# Nanobody variants against an Actinomycetes universal stress protein

The target is a universal stress protein from Actinomycetes.

Target sequence: MAGKPQTVIAGIDGSEESGNALRWAAEYVQRVGGIVHAITVWSQPVQFGYRLPTPDAELETRARNSLETITEPVKAAYPDVDIRPRLVRGQIIDEFVGLTEQADLLVLGNKGHGAFTGMMVGSVALKLVHHAKCPVLVVR

Starting nanobody: QLQLVESGGGLVQAGGSMRLSCAASGTFIVVVTGWHRQAPGKQRELVAKINGGSTYYDDSVKGRFTISRDNTKNTVYLQMNSLKVEDTAVYYCAAFDLSDFGGDYWGQGTQVTVSS

Predicted starting complex, target first:
Amino acid sequence: MAGKPQTVIAGIDGSEESGNALRWAAEYVQRVGGIVHAITVWSQPVQFGYRLPTPDAELETRARNSLETITEPVKAAYPDVDIRPRLVRGQIIDEFVGLTEQADLLVLGNKGHGAFTGMMVGSVALKLVHHAKCPVLVVR
Amino acid sequence: QLQLVESGGGLVQAGGSMRLSCAASGTFIVVVTGWHRQAPGKQRELVAKINGGSTYYDDSVKGRFTISRDNTKNTVYLQMNSLKVEDTAVYYCAAFDLSDFGGDYWGQGTQVTVSS
Repeated sequence: MAGKPQTVIAGIDGSEESGNALRWAAEYVQRVGGIVHAITVWSQPVQFGYRLPTPDAELETRARNSLETITEPVKAAYPDVDIRPRLVRGQIIDEFVGLTEQADLLVLGNKGHGAFTGMMVGSVALKLVHHAKCPVLVVR
Repeated sequence: QLQLVESGGGLVQAGGSMRLSCAASGTFIVVVTGWHRQAPGKQRELVAKINGGSTYYDDSVKGRFTISRDNTKNTVYLQMNSLKVEDTAVYYCAAFDLSDFGGDYWGQGTQVTVSS
């Protein structure tokens, strides 16, 4: 393994699988040095009809709480690893593709797998494997 | 040492246009860059953002404002057309960086005043 510090992005969506991805990233950086950016991308959902949209502040708060629920236990378990939680507003694929231009590794959890085949990749993870600008690791 | 320097603000008539510039001095920042604004008595809000090839706009400015980036000059622009009195605010350039020197960086702000 090269000895240079690594810039690692872990994609966080509030799921247990994204927590597993973050733990993997933390263990990796603990060994090789670097920074883990724990990133949640959020946006306004599509609205139809006469319904008023949920305020941006409320959506951001929900995203922040979800991010903290995943990141706080991992920060406690890996206190010597530099883990930086961050919210990014935008479309999830577009934002991660842009961020990976400046990253060494993108680490994602696996969601929605079929138990029969033993390997399924969620639609977000699959799209990012095809479009990211750095290596992508999908953690099961 | 990294600094963001805004320019281009000032006074403009409603319906007019203005271009703001945000230049990175020192070490180049190659991450998310955006424009925020703060009107008197209101909280600061994200107006537009650029990240690689993607852009984001607040609904209040869609179709009127355009964010762009000139990588050769390390500069991000906000073209503001069809300006309204409601666009009056201090506009801040902001960026964050994923490198070892990473963090949130903010410019000093530039005043945009739209008169009727």

All structures and mutation effects come from computational modelling and scoring of the interface, not from experiment.

## The three CDR loops

S99P, in the binder's CDR3 (numbering is sequential along each chain), lowers predicted affinity relative to the starting design. S99 only grazes target I35, and the variant cannot be placed reliably, so the contacts do not explain the drop. Proline may restrict the backbone unfavorably here.

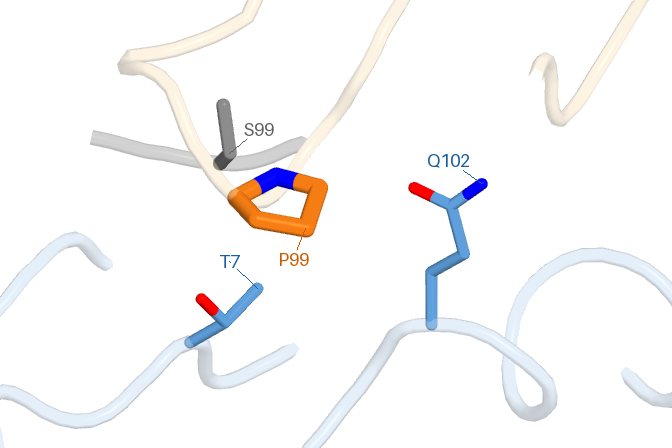
S99P near target T7 and Q102, with the old side chain in gray, the new one in orange and target residues in blue. These views use one predicted model apiece and draw its polar contacts as dashes; the description keeps to bonds found in a majority of the models.

With Y56D in CDR2, the binder is far less likely to bind, by the model. Y56 lies against target R89 and hydrogen-bonds to it, whereas the variant finds no dependable binding mode. Aspartate could pair with arginine in principle, so the result suggests that the ring's broad surface matters more than an opposite charge.

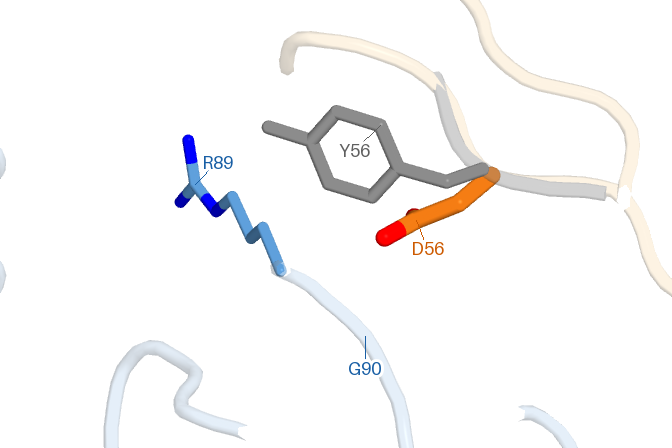
Y56D overlaid on the earlier design's pose, with target R89 and G90.

The CDR1 mutation V31H is superior by the score and becomes the best design so far. Valine scarcely reaches target Q102. Histidine rests against E101 and Q102 of that helix and hydrogen-bonds to the backbone of target G98, while binder Y56 gains contact with target G90. A longer, polar side chain appears to bridge a gap that valine leaves open.

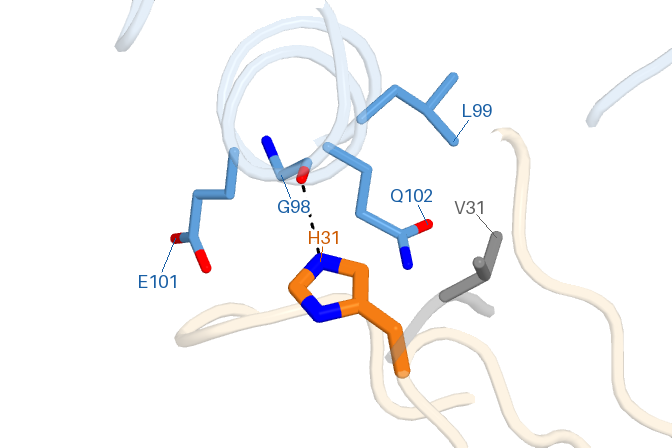
V31H with target G98, L99, E101 and Q102.

Adding D97T+S99R+G102P in CDR3 raises predicted affinity, and all three mutations are carried forward. T97 gives up the aspartate's hydrogen bond to target Q102. Where serine made only glancing contact, R99 forms a salt bridge with target D104 and hydrogen bonds to the backbone of target Q102 and A103, although it approaches the positive target K4. P102 replaces a glycine that had no stable contact in the preceding design, lying against target I35 and R84 with a backbone hydrogen bond to the latter. The gain cannot be assigned to any one mutation.

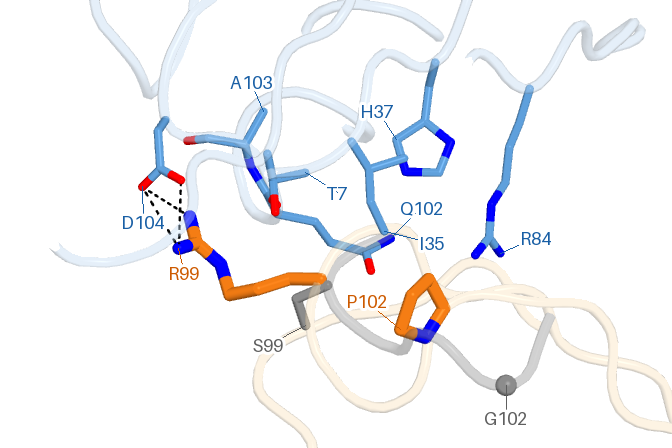
S99R and G102P with target residues including I35, R84, Q102 and D104.

## The CDR2 edge

D58Y leaves predicted affinity about the same and is not kept. It removes a negative charge close to target D56, but the tyrosine only brushes that residue and target R89. The apparent repulsion probably costs little.

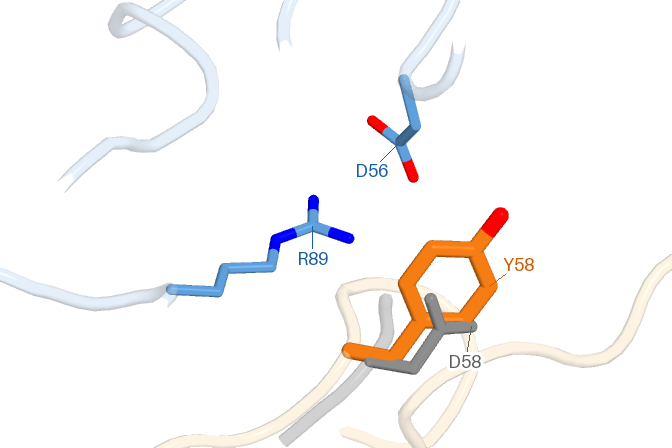
D58Y beside target D56 and R89.

## The hydrophobic residues of CDR3

L98Q is far inferior by the score. Binder L98 nestles among target I9, H37, L99 and Q102, and its backbone hydrogen-bonds to H37 and Q102. With glutamine, the model reaches no reliable complex, plausibly because a polar amide is costly to bury in this partly hydrophobic patch.

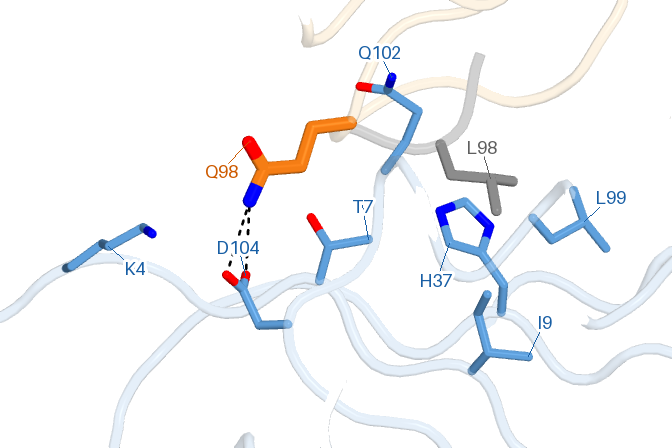
L98Q among target residues including I9, H37, L99 and Q102.

The candidate I29N+F96I, altered in CDR1 and CDR3, has lower predicted affinity than the best design so far. Position 29 has little contact with either side chain. F96 lies against target R86 and L99; isoleucine keeps L99, trades R86 for V88 and adds a backbone hydrogen bond to target Q102. CDR2 contacts also shift: S54 gains a hydrogen bond to target D94, but N51 loses one to the backbone of target E95, and Y56 no longer rests on target R89. Loss of the ring may reseat the binder, though neither mutation is tested alone.

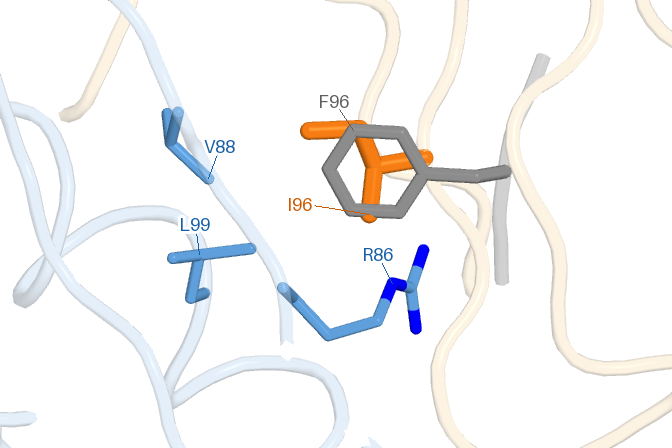
F96I with target R86, V88 and L99.

By the model, F96K+L98F is far less likely to bind. The original residues both touch target L99, and their replacements yield no trustworthy placement. Lysine would bring a positive charge near target R86, and phenylalanine may be too bulky for the leucine's site. Either could be responsible.

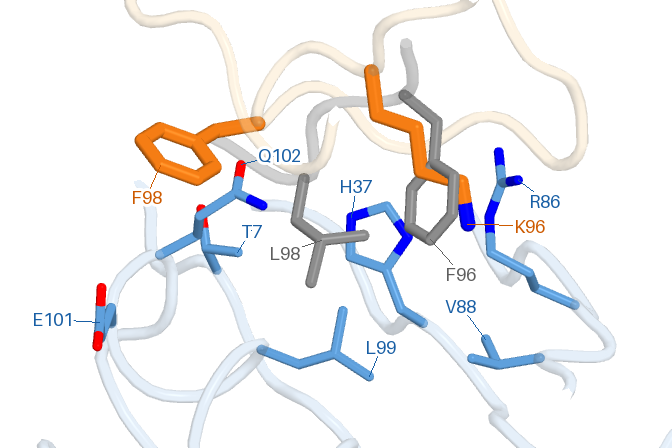
F96K+L98F overlaid on the earlier design's pose, with target residues including H37, R86 and L99.

## Polar contacts along the target helix

Predicted affinity is much lower for H31S+N51H+R99F, which alters all three CDRs. Beforehand, H31 touches target Q102, N51 hydrogen-bonds to the side chain and backbone of target E95, and R99 pairs with target D104. The variant's position is uncertain, perhaps because several polar contacts are disturbed at once.

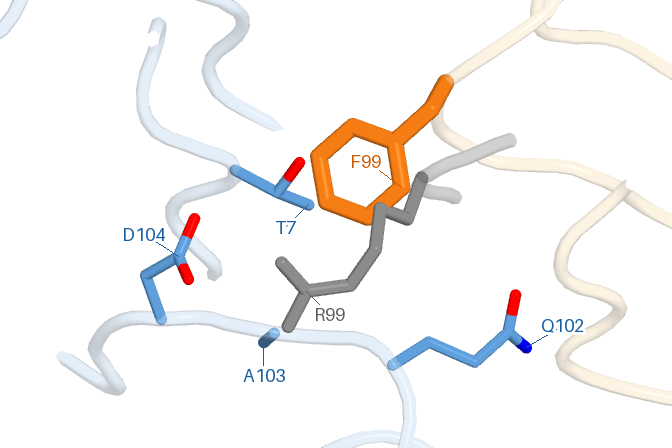
R99F overlaid on the earlier design's pose, with target T7, Q102, A103 and D104.

K49Y+N51W+S54R, all in CDR2, is far inferior by the score. K49 normally forms a salt bridge with target E95 and a hydrogen bond to the backbone of target R89. N51 also holds E95, while S54 merely skims target D94. No convincing complex emerges, and a likely reason is that two large aromatic residues cannot reproduce the polar network around E95.

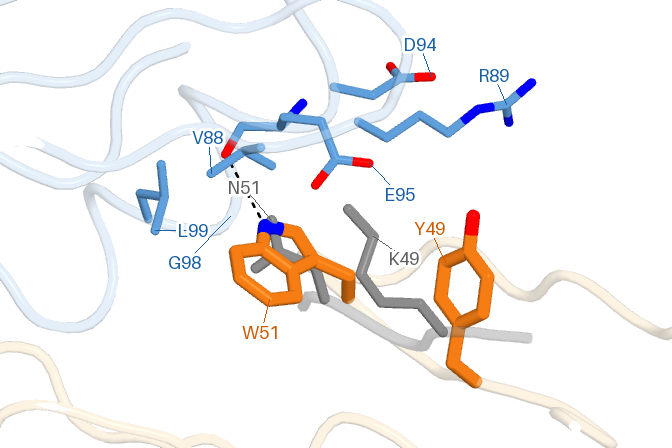
K49Y and N51W with target residues including R89, E95 and G98.

## CDR3 and the target strands

G103K makes binding much less likely in the model. Binder G103 has only marginal contact with target R84 and R86, yet the lysine variant has no settled pose. A positive charge beside two arginines may be repelled, or the loop may need glycine's small size and flexibility.

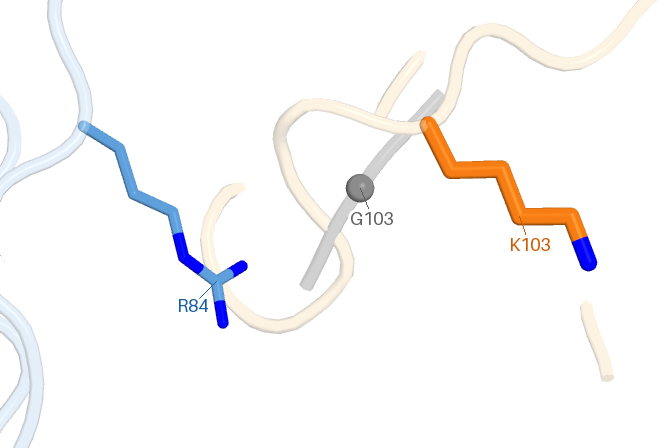
G103K beside target R84.

With F96E, predicted affinity is far lower. The ring that covered target R86 and L99 is gone, and the binder cannot be positioned with confidence. Although glutamate complements arginine in charge, this site seems to need nonpolar surface.

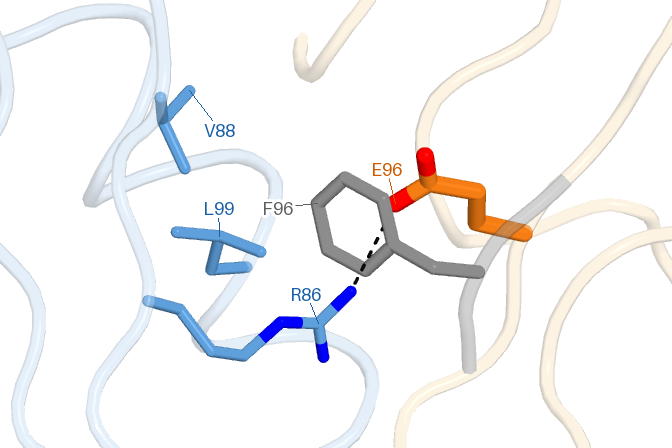
F96E with target R86, V88 and L99.

F96I+P102G is inferior to the best design so far by the score. I96 touches target R86 but loses L99. G102 retains the backbone hydrogen bond to target R84 but lacks proline's contacts with I35 and R84. Reduced packing at either position could account for the decline.

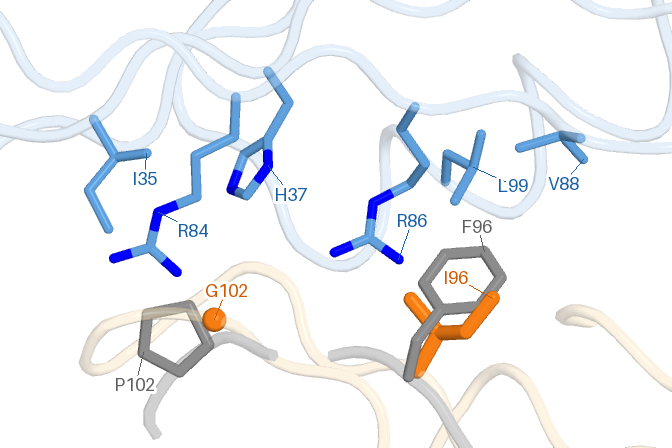
F96I+P102G with target residues including I35, R84, R86 and L99.

## CDR2 and CDR3 around the target helix

T97L is about as likely to bind as the best design so far, by the model, and is not retained. Threonine just reaches target Q102, and leucine adds only a light touch on target H37, while binder R99 loses its hydrogen bond to target A103. The extra hydrophobic bulk seems to find little to rest against.

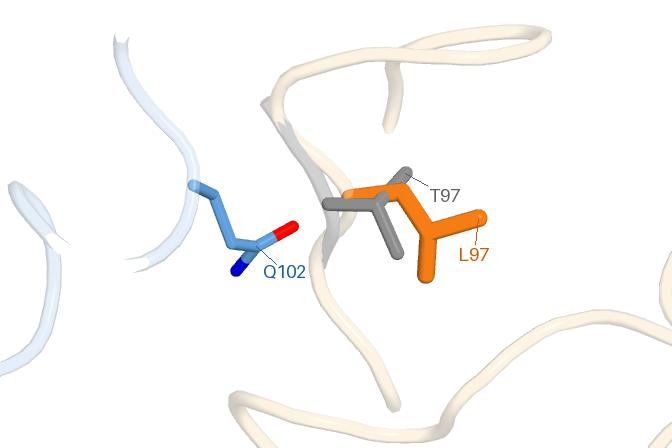
T97L beside target Q102.

S54R+R99K gives higher predicted affinity and becomes the best design so far. Unlike the short serine, R54 extends along target D94 and V97 and forms a salt bridge with target E101, despite the like charge of target K133 nearby. K99 keeps the salt bridge to target D104 and lies against target T7 and Q102. It gives up arginine's hydrogen bonds to the target backbone but no longer sits close to target K4. Both mutations may contribute, and the result suggests that S54R was not the main problem in K49Y+N51W+S54R.

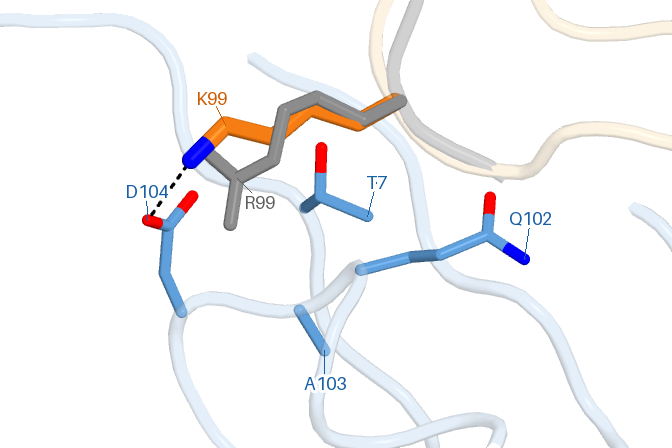
R99K with target T7, Q102, A103 and D104.

Applied to this updated design, F96E is again far inferior by the score. Replacing the ring on target R86 and L99 leaves no reliable complex, so the added CDR2 salt bridge apparently cannot compensate.

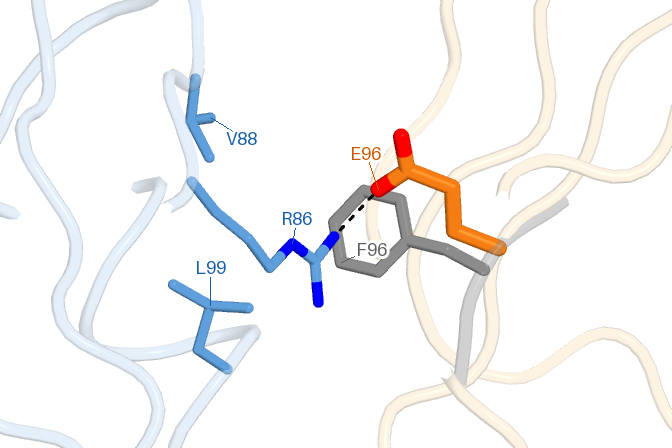
F96E near target R86, V88 and L99.

Y56K lowers predicted affinity sharply. Tyrosine hydrogen-bonds to target R89 and covers both R89 and G90, whereas lysine hardly meets either. Since aspartate also fares poorly here, loss of the tyrosine's packing and hydrogen bond is a better explanation than charge alone.

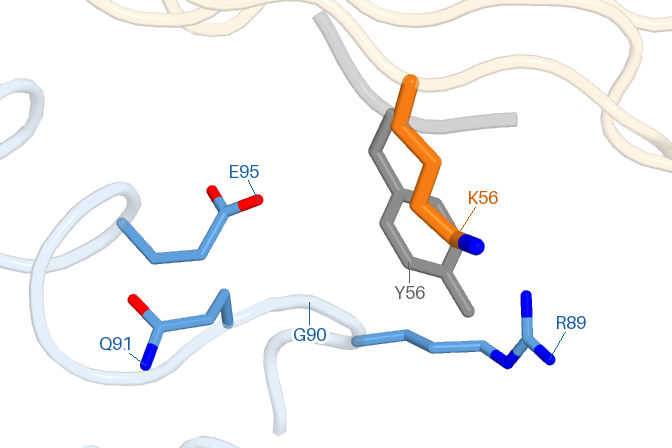
Y56K with target R89, G90, Q91 and E95.

The candidate K49V+R54I+F96H is far less likely to bind, according to the model. It removes the charges that pair with target E95 and E101 and substitutes a more polar ring for the one on target R86 and L99. No dependable pose results, and the three effects cannot be separated.

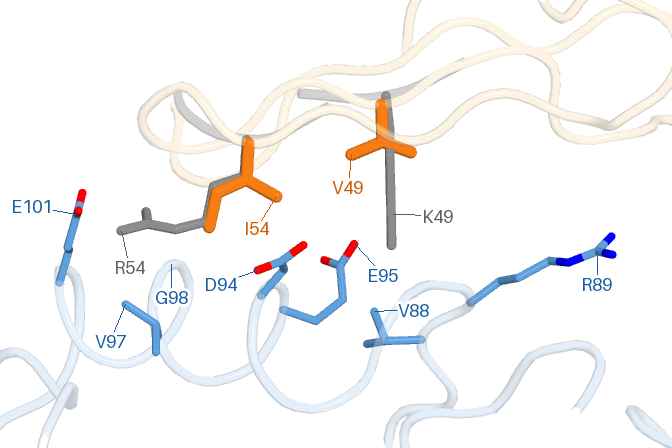
K49V and R54I overlaid on the earlier design's pose, with target residues including R89, E95 and E101.

## The whole interface

The best design overall carries V31H+S54R+D97T+S99K+G102P relative to the starting nanobody. Its predicted affinity is far higher than that of the start, and its interface is modelled with confidence.

Final sequence: QLQLVESGGGLVQAGGSMRLSCAASGTFIVHVTGWHRQAPGKQRELVAKINGGRTYYDDSVKGRFTISRDNTKNTVYLQMNSLKVEDTAVYYCAAFTLKDFPGDYWGQGTQVTVSS

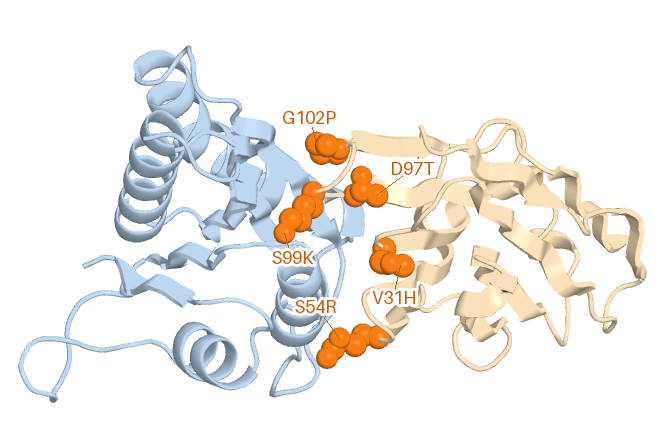
The final complex, with the target in pale blue, the binder in pale orange and side chains that differ from the start as orange spheres.

The predictions favor a binder with a hydrophobic center in CDR3: phenylalanine at 96 against target R86 and L99, and leucine at 98 among target I9, H37 and L99. In CDR2 they favor tyrosine at 56 over target R89 and, on the evidence of combined mutations only, K49 and N51 as polar partners for target E95.

Around this center, histidine at 31 is preferred to valine beside the target helix. Long positive side chains at 54 and 99 reach target E101 and D104, and proline at 102 adds packing on target I35 and R84, although each of these is favored only as part of a combination. Binder positions 58 and 97 tolerate the single substitutions tried.

The changes to avoid, by the model, are polar or charged residues at binder positions 96 and 98, either charge in place of Y56, proline at 99 and lysine at 103. Added charge appears most useful at the rim, where it can reach an acidic partner without displacing a well-packed side chain.